Scientist: The target is an acylphosphatase from Alphaproteobacteria, with this sequence: MNARHLIIHGRVQGVFYREWTVRTAHSLGVAGWVRNLPDGTVEAHVEGEDAAVLQMIAAMHEGPSHARVERIEEREVAVEGYEGFGRR

The starting design is an 89-residue minibinder: SKELEEILKELREILQSAAGIDFSSPSALKQILDEDILEDLILLYKRIGKEELAKIIVKALKKLAEKGEEPTVREIFDAIMNAYEEYEQ

Structure prediction before any mutation:
């Protein structure tokens, strides 16, 4: 189990990035949350099995078809124990 | 704000035109679209404009009508998202 805090930069709002993130997290068994920030970035907390978290972050670099992810800032954080993945 | 009110008016007009349903009350719109879904549609409207958004919503609602059942809020959002994934500008 590990957890990462993410800030996603690029064309990531107005392209359904948050809902795509929720669906992808469910399919990979990743827990946490995702939200839009006022500066146009997306913020997320992802936690789960080490391999699943790696797969999740790799997928988040792609995003949905109309997203353009330019970079993701990530840092290791404490596991919070979320059940499921949702929007905030 | 006046910008948000204008966007909401445009969204309501698109839904009425495509589905023939009167969403003039705030309660009816919120019953179909929760606040997070509405935010996504507002942001999309700002990105692609009224005409392109109307095409996407019309396509989504036509697919839902083929099922013959009253759609849930989730089903409406999923249809719009799927239609947008296939959308080409």
């Amino acid at each position: 189990m590990n957890a990462r805090h993410l800030i996603i930069h690029g064309r990531v709002q107005g392209v359904f990035y948050r809902e795509w993130t929720v669906r992808t997290a469910h399919s990979l068994g990743v827990a946490g949350w995702v939200r839009n920030l006022p500066d146009g970035t997306v913020e997320a907390h992802v936690e789960g099995e080490d391999a699943a978290v790696l797969q999740m972050i790799a997928a988040m670099h792609e995003g949905p078809s109309h997203a353009r992810v330019e970079r993701i800032e990530e840092r290791e954080v404490a596991v919070e124990g979320y059940e499921g993945f949702g929007r905030r | 704000s006046k910008e948000l009110e204008e966007i909401l008016k445009e969204l309501r007009e698109i839904l009425q035109s495509a589905a023939g349903i009167d969403f003039s009350s705030p309660s009816a719109l919120k019953q179909i679209l929760d606040e997070d879904i509405l935010e996504d549609l507002i942001l999309l409207y700002k990105r692609i404009g009224k005409e392109e958004l109307a095409k996407i919503i019309v396509k989504a609602l036509k697919k839902l009508a083929e099922k013959g059942e009253e759609p849930t809020v989730r089903e409406i959002f999923d249809a719009i998202m799927n239609a947008y994934e296939e959308y080409e500008q």

Where do they meet?

Colleague: The target offers Arg11, a loop from Gln13 to Phe16, a helix bearing Arg18, Glu19, Trp20 and Arg23, a loop with Ser65 and His66, and Arg87 on a strand. The binder faces these mainly with its third and fifth helices. Every structure and outcome we discuss is a model's prediction, plausible but untested by experiment. Each mutant is compared with the reference, the best binder so far, beginning with the starting design.

Scientist: Take Leu43Val+Arg47Lys. In helix 3, Leu43 grazes the target's Gly14 and Asn36. Arg47 lies against target Gly14 and Val15, near Arg11, and hydrogen-bonds to the Gly14 backbone.

Colleague: This is predicted to be strongly deleterious, with no reliable placement of the binder. Lysine may not reproduce arginine's hydrogen bond, and valine suits helices less than leucine, so either could be responsible.

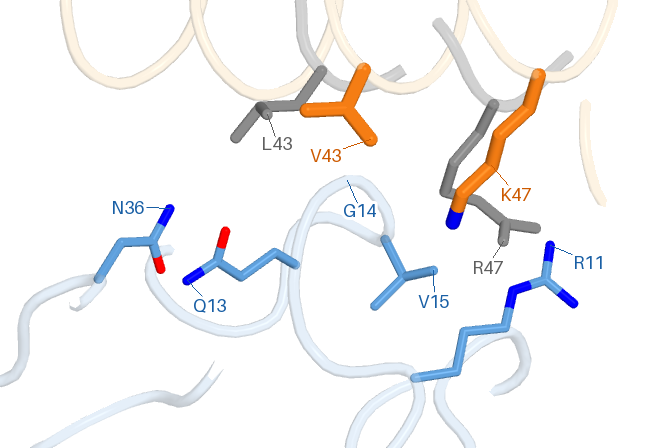
Leu43Val+Arg47Lys near target Arg11, Gly14, Val15 and Asn36, with old side chains gray, new ones orange and target residues blue. Each close-up shows one of several predicted models, with close polar atoms joined by dashes; the discussion ignores those that don't recur across predictions.

Scientist: What about Asp36His+Asp40Ser+Leu43Met? Asp36 meets the target's Arg87, Asp40 touches its Phe16 and forms salt bridges with Arg18 and Arg87, and Leu43 has that glancing contact.

Colleague: Computed binding drops sharply, and the model cannot settle on a complex. Removing acids from beside the target's arginines is a plausible cause, though the mutations aren't separated.

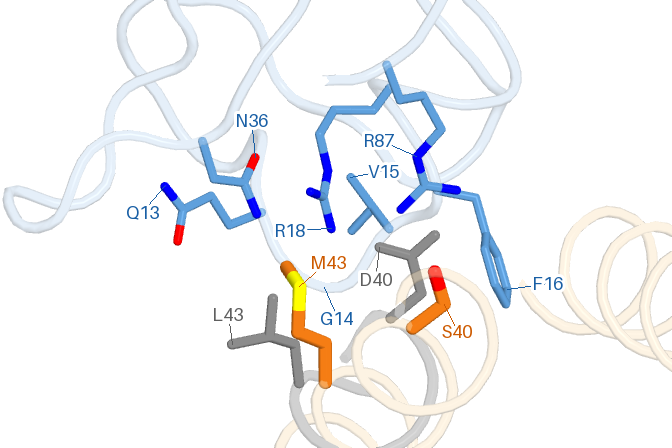
Asp40Ser and Leu43Met overlaid on the reference pose, near target Gly14, Phe16, Arg18 and Arg87.

Scientist: And Glu39Leu+Glu85Asn? Glu39 makes a salt bridge with target Arg18, while Glu85, in helix 5, hydrogen-bonds to target Ser65.

Colleague: That comes out far behind in the prediction, without a trustworthy binding mode. Leucine cannot pair with arginine, which may matter, but the asparagine could contribute too.

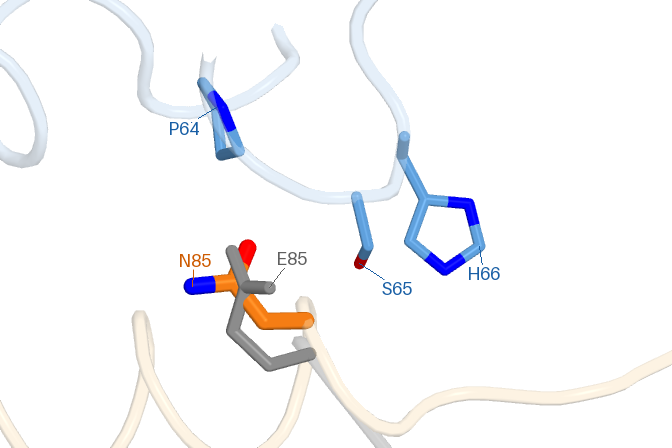
Glu85Asn beside target Pro64, Ser65 and His66.

Scientist: Consider Ser25Asp+Glu66Lys+Met81Lys. The first two have no stable target contact. Met81, in helix 5, rests against the target's Phe16, Glu19, Trp20 and Arg23.

Colleague: Computed binding goes down. Lys81 keeps touching target Phe16 and Glu19, but loses Trp20 and puts a positive charge near Arg23. The binder's Asp78 also loses its salt bridge to that arginine. I suspect repulsion, although the distant mutations cannot be excluded.

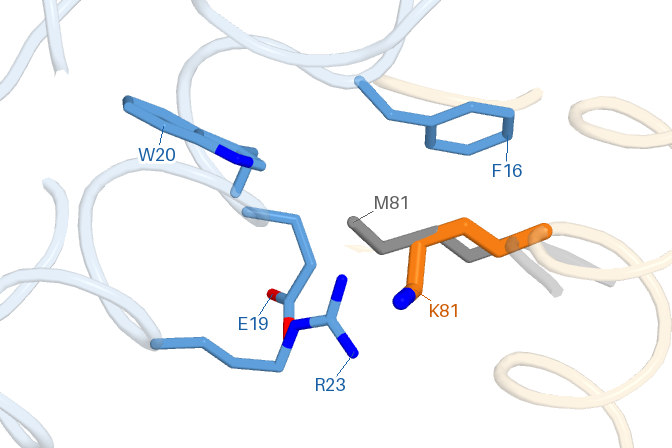
Met81Lys among target Phe16, Glu19, Trp20 and Arg23.

Scientist: How about Tyr84Phe alone? Tyr84, also in helix 5, nestles against target Val15, Phe16 and His66, and its backbone hydrogen-bonds to His66.

Colleague: It is predicted to be neutral, so the reference stays. Phe84 retains those contacts, though the binder's Arg47 no longer leans on target Gly14. The hydroxyl seems dispensable.

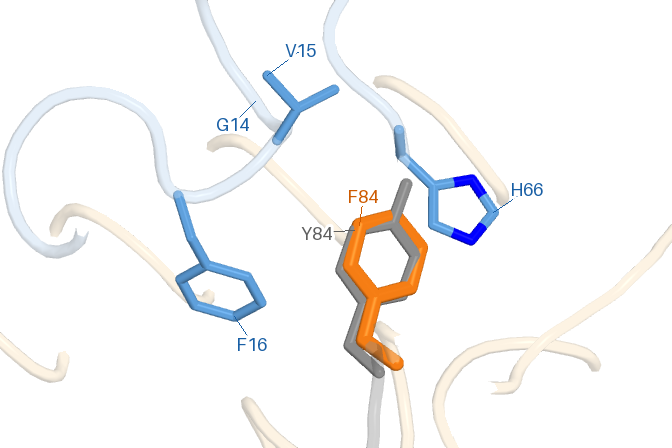
Tyr84Phe beside target Val15, Phe16 and His66.

Scientist: Then Asp40Val+Phe77Trp? Asp40 bridges to the target's Arg18 and Arg87, and Phe77, in helix 5, contacts its Phe16 and Glu19.

Colleague: The prediction puts this far behind, with the binder's position uncertain. Valine cannot make those salt bridges, and tryptophan might crowd the interface. The pair doesn't tell us which matters more.

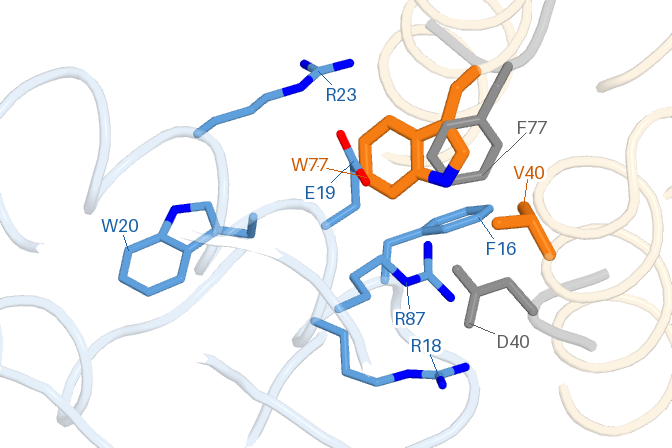
Asp40Val+Phe77Trp overlaid on the reference pose, near target Phe16, Arg18, Glu19 and Arg87.

Scientist: What happens with Glu39Gln+Tyr84Leu? Glu39 pairs with target Arg18, and Tyr84 lies against target Val15, Phe16 and His66.

Colleague: Computed binding falls steeply, and no dependable complex emerges. Glutamine keeps the shape but drops the charge, while leucine stays hydrophobic but drops the ring. Either loss might be enough.

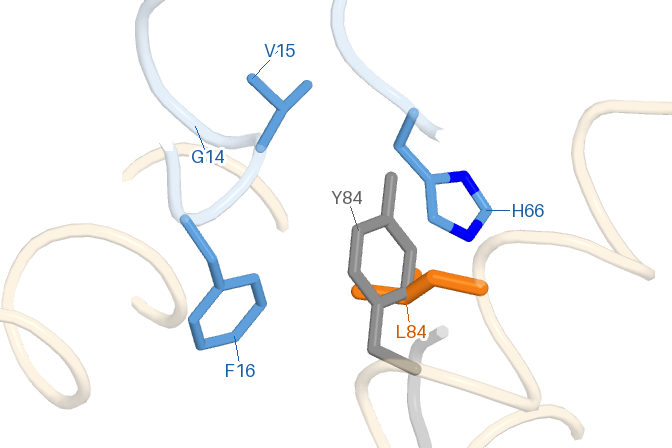
Tyr84Leu near target Val15, Phe16 and His66.

Scientist: And Tyr84Lys by itself, in that same patch of the target?

Colleague: It is predicted to be highly deleterious, leaving the docking unresolved. Here one mutation suffices. A flexible, charged chain is probably a poor substitute for a ring covering the target's Val15 and Phe16.

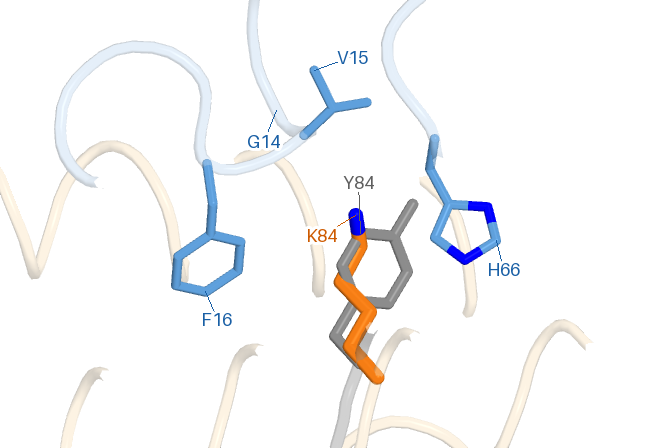
Tyr84Lys near target Val15, Phe16 and His66.

Scientist: Take Met81Tyr+Glu85Lys. Met81 touches target Phe16, Glu19, Trp20 and Arg23, and Glu85 has its hydrogen bonds to target Ser65.

Colleague: This comes out ahead in the prediction and becomes the reference, with both mutations carried forward. Tyr81 contacts target Phe16, Glu19 and Arg23, while Lys85 only brushes Ser65 and His66. A ring with a polar tip may suit that partly aromatic, partly charged surface, though neither mutation is isolated. The Glu85 hydrogen bonds appear expendable.

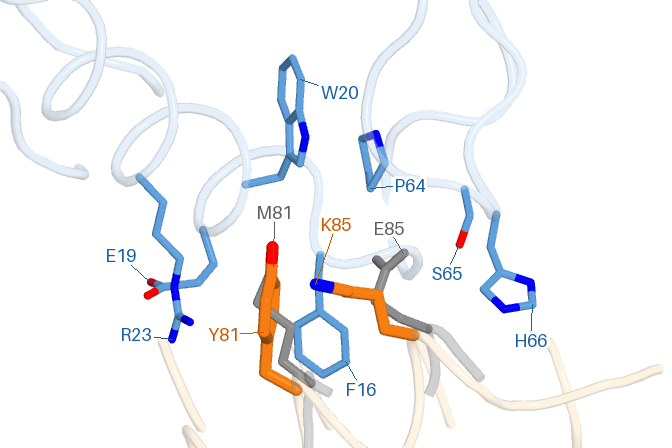
Met81Tyr+Glu85Lys with target Phe16, Glu19, Trp20, Arg23, Ser65 and His66.

Scientist: On that reference, what about Ser17Trp+Lys30Ser+Leu44Met? Ser17 and Lys30 make no lasting target contact, and Leu44, in helix 3, touches target Phe16.

Colleague: Computed binding goes down. Met44 still meets target Phe16, and the binder's Ile80 joins it. Binder Asp36 gains contact with target Arg87, while Arg47 loses its packing against target Gly14. These shifts don't clearly explain the decline.

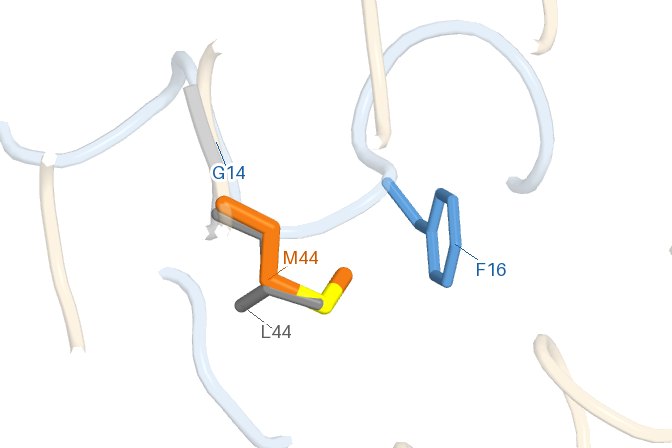
Leu44Met beside target Gly14 and Phe16.

Scientist: And Glu39Asp+Phe77Leu+Tyr87Phe? Glu39 pairs with target Arg18, Phe77 touches target Phe16 and Glu19, and the binder's Tyr87, in its tail, bonds through its backbone to target His66.

Colleague: The combination is predicted to be deleterious. Asp39 keeps the salt bridge and Phe87 the backbone bond. Leu77 reaches only target Glu19, and the binder's Leu44 also loses target Phe16. Thinner coverage of that ring might contribute, but no single mutation can be blamed.

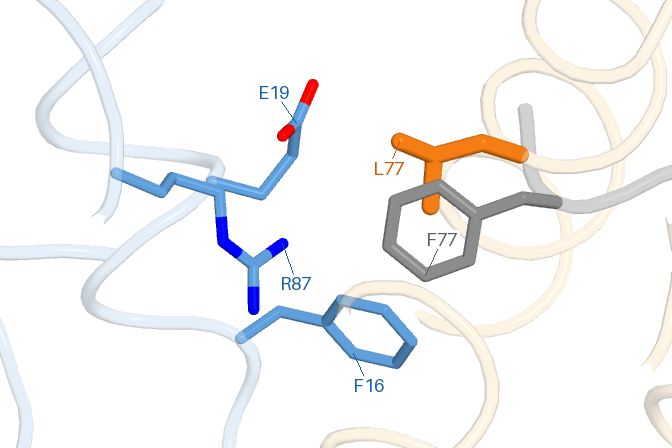
Phe77Leu near target Phe16, Glu19 and Arg87.

Scientist: What does Tyr84Ile do alone, where the tyrosine meets target Val15, Phe16 and His66?

Colleague: It lands far behind in the prediction, with no convincing bound arrangement. Since phenylalanine is tolerated, hydrophobicity alone seems insufficient. The position probably needs a broad, flat ring.

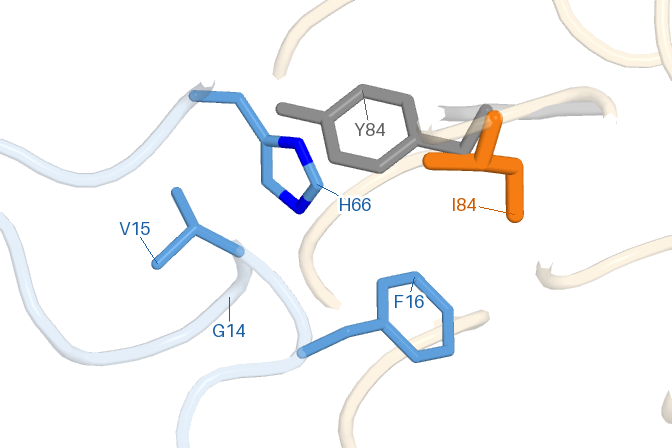
Tyr84Ile near target Val15, Phe16 and His66.

Scientist: Consider Asp36Asn+Asp40Asn+Tyr87Lys. Asp36 now just skims the target's Arg18 and Arg87, Asp40 forms salt bridges with both, and Tyr87 has its backbone bond to target His66.

Colleague: Computed binding plunges, and the placement becomes unreliable. Asparagine is about the size of aspartate, so lost charge is a reasonable suspect, though the added lysine confounds that reading.

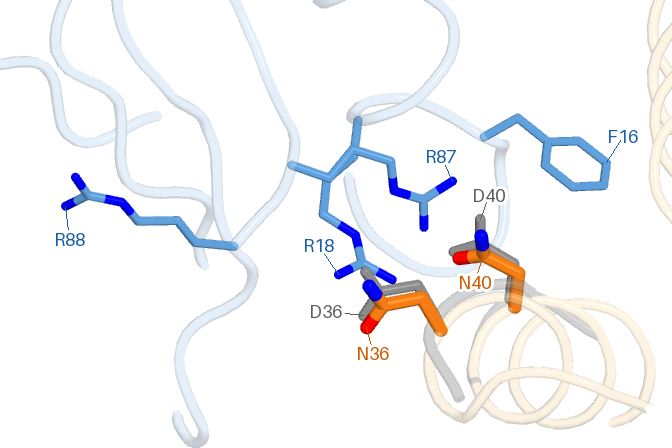
Asp36Asn and Asp40Asn overlaid on the reference pose, near target Phe16, Arg18 and Arg87.

Scientist: How does Leu44Met+Phe77Asn fare? Both original residues touch target Phe16, and Phe77 also touches target Glu19.

Colleague: It falls behind in the prediction. Met44 holds onto target Phe16, which binder Ile80 also reaches, but Asn77 only grazes target Glu19 and Arg23. The binder's Arg74 loses its salt bridge to Glu19, and its Arg47 stops leaning on target Gly14. In this setting, those losses may outweigh the gain.

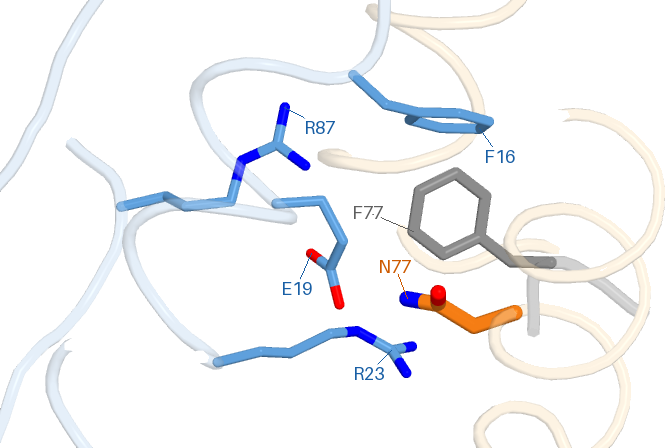
Phe77Asn near target Phe16, Glu19 and Arg23.

Scientist: What about Asp78Glu+Tyr84Gln? Asp78 forms a salt bridge with target Arg23, close to Glu19, and Tyr84 covers target Val15, Phe16 and His66.

Colleague: The predicted effect is severely deleterious, and the model finds no credible complex. Given the single mutants at binder position 84, losing the ring is the likelier cause. We learn little about Glu78.

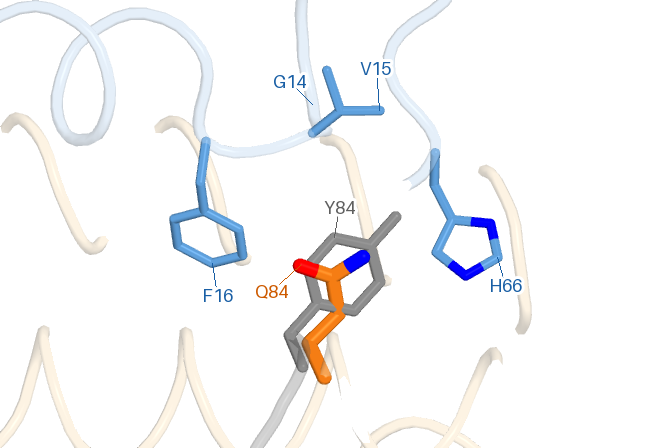
Tyr84Gln near target Val15, Phe16 and His66.

Scientist: Take Ser17Glu+Glu51Lys+Tyr81Arg. Ser17 and Glu51 lack persistent target contacts, while Tyr81 rests on target Phe16, Glu19 and Arg23.

Colleague: Computed binding goes down a long way. Arg81 gains a salt bridge to target Glu19, but sits near Arg23 and leaves Phe16, as does the binder's Leu44. A salt bridge to target Arg87 passes from binder Asp40 to Asp36. As with Lys81, positive charge seems unwelcome here, although both come with other mutations.

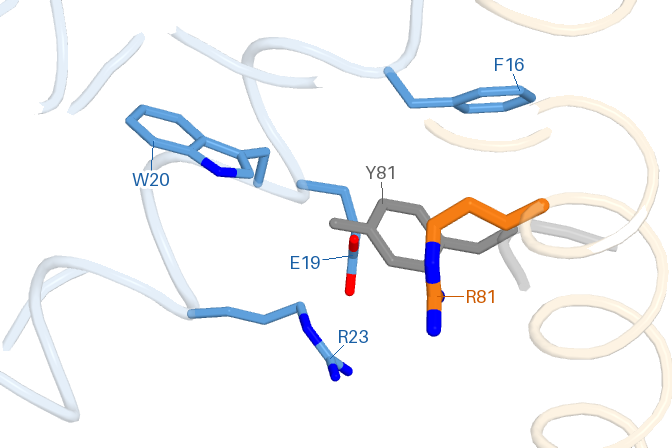
Tyr81Arg among target Phe16, Glu19, Trp20 and Arg23.

Scientist: And Leu44Met+Arg47Gln+Tyr87Pro? Leu44 touches target Phe16. Arg47 lies along target Arg11, Gly14 and Val15, bonding to the Gly14 backbone, and Tyr87 bonds to target His66.

Colleague: This trails far behind in the prediction, with no well-defined docking. Glutamine may fall short of the target's Gly14, and proline could distort the binder's tail. Their effects can't be disentangled.

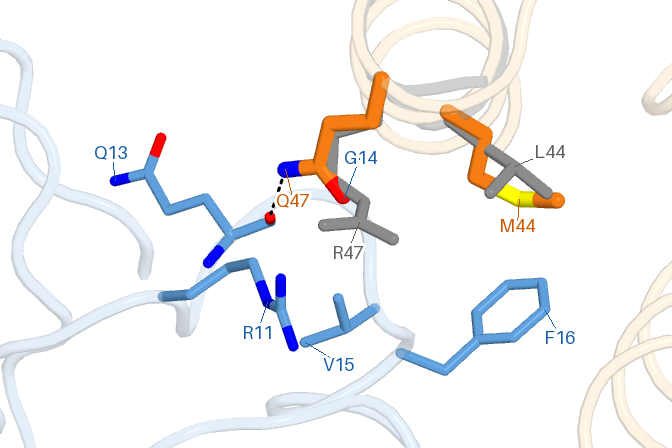
Leu44Met and Arg47Gln near target Arg11, Gly14, Val15 and Phe16.

Scientist: What of Ser25Asp+Phe77Asn+Lys85Ser? Ser25 has no regular target partner, Phe77 contacts target Phe16 and Glu19, and Lys85 brushes target Ser65 and His66.

Colleague: It is predicted to be beneficial, and all three mutations enter the reference. Ser85 makes a backbone hydrogen bond to target Ser65, while Asp25 and Asn77 have no stable target contact. Binder Asp36 gains a backbone bond to target Arg18, though it and Asp34 now sit near the like-charged target Glu19. Binder Asp40 loses its bridge to target Arg87, and Leu44 and Arg47 lose packing against target Phe16 and Gly14, respectively. The new bonds may compensate, but the contacts don't fully explain the gain.

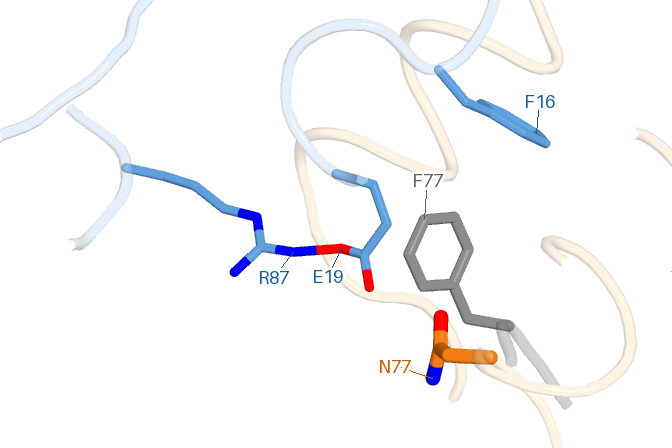
Phe77Asn near target Phe16, Glu19 and Arg87.

Scientist: And Leu44Met alone on this reference, where Leu44 only skims target Gly14?

Colleague: Computed binding goes up, so Met44 is kept. It lies against the target's Gly14, Val15 and Phe16, and its longer, flexible chain probably fills space that leucine leaves open. The earlier mutants containing it carry other mutations and different backgrounds, so its value may depend on context.

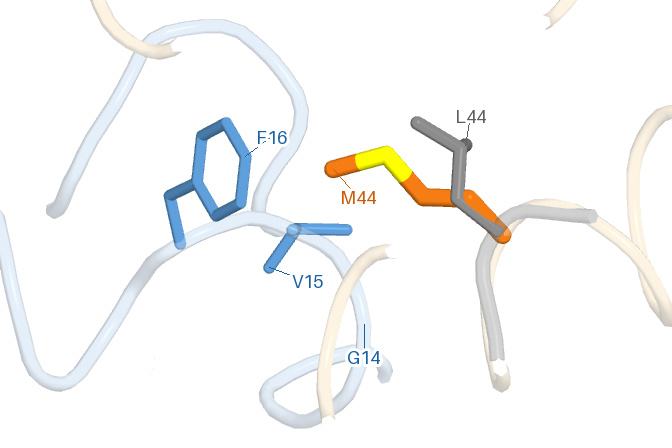
Leu44Met against target Gly14, Val15 and Phe16.

Scientist: Which design is best overall?

Colleague: That one, amounting to Ser25Asp+Leu44Met+Phe77Asn+Met81Tyr+Glu85Ser. It comes out far ahead of the start in the prediction, with a confidently modelled interface. Its sequence is: SKELEEILKELREILQSAAGIDFSDPSALKQILDEDILEDLILMYKRIGKEELAKIIVKALKKLAEKGEEPTVREINDAIYNAYSEYEQ

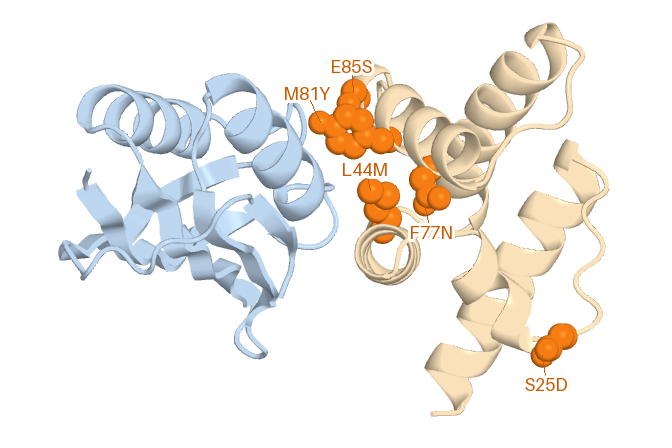
The final complex, with the target pale blue, the binder pale orange and side chains that differ from the start as orange spheres.

Scientist: So what does this target want from a binder?

Colleague: The predictions favor close cover of its Gly14, Val15 and Phe16. The clearest evidence supports an aromatic ring at binder position 84, tyrosine or phenylalanine, and, in the final setting, methionine at 44. The binder's Ile37, Leu41 and Ile80 also surround target Phe16, and Tyr81 spans Phe16, Glu19, Trp20 and Arg23.

Around that core, they favor acids at binder positions 36, 39 and 40, facing target Arg18 and Arg87, and Arg47 bonding to the target's Gly14 backbone, though that evidence comes from combined mutations. Binder Asp78 pairs with target Arg23. Position 77 can do without a ring, and 85 meets target Ser65 through its backbone and needs no acid. They argue against a nonaromatic residue at 84 and, less firmly, against positive charge at 81, neutralizing the helix 3 acids or replacing Arg47.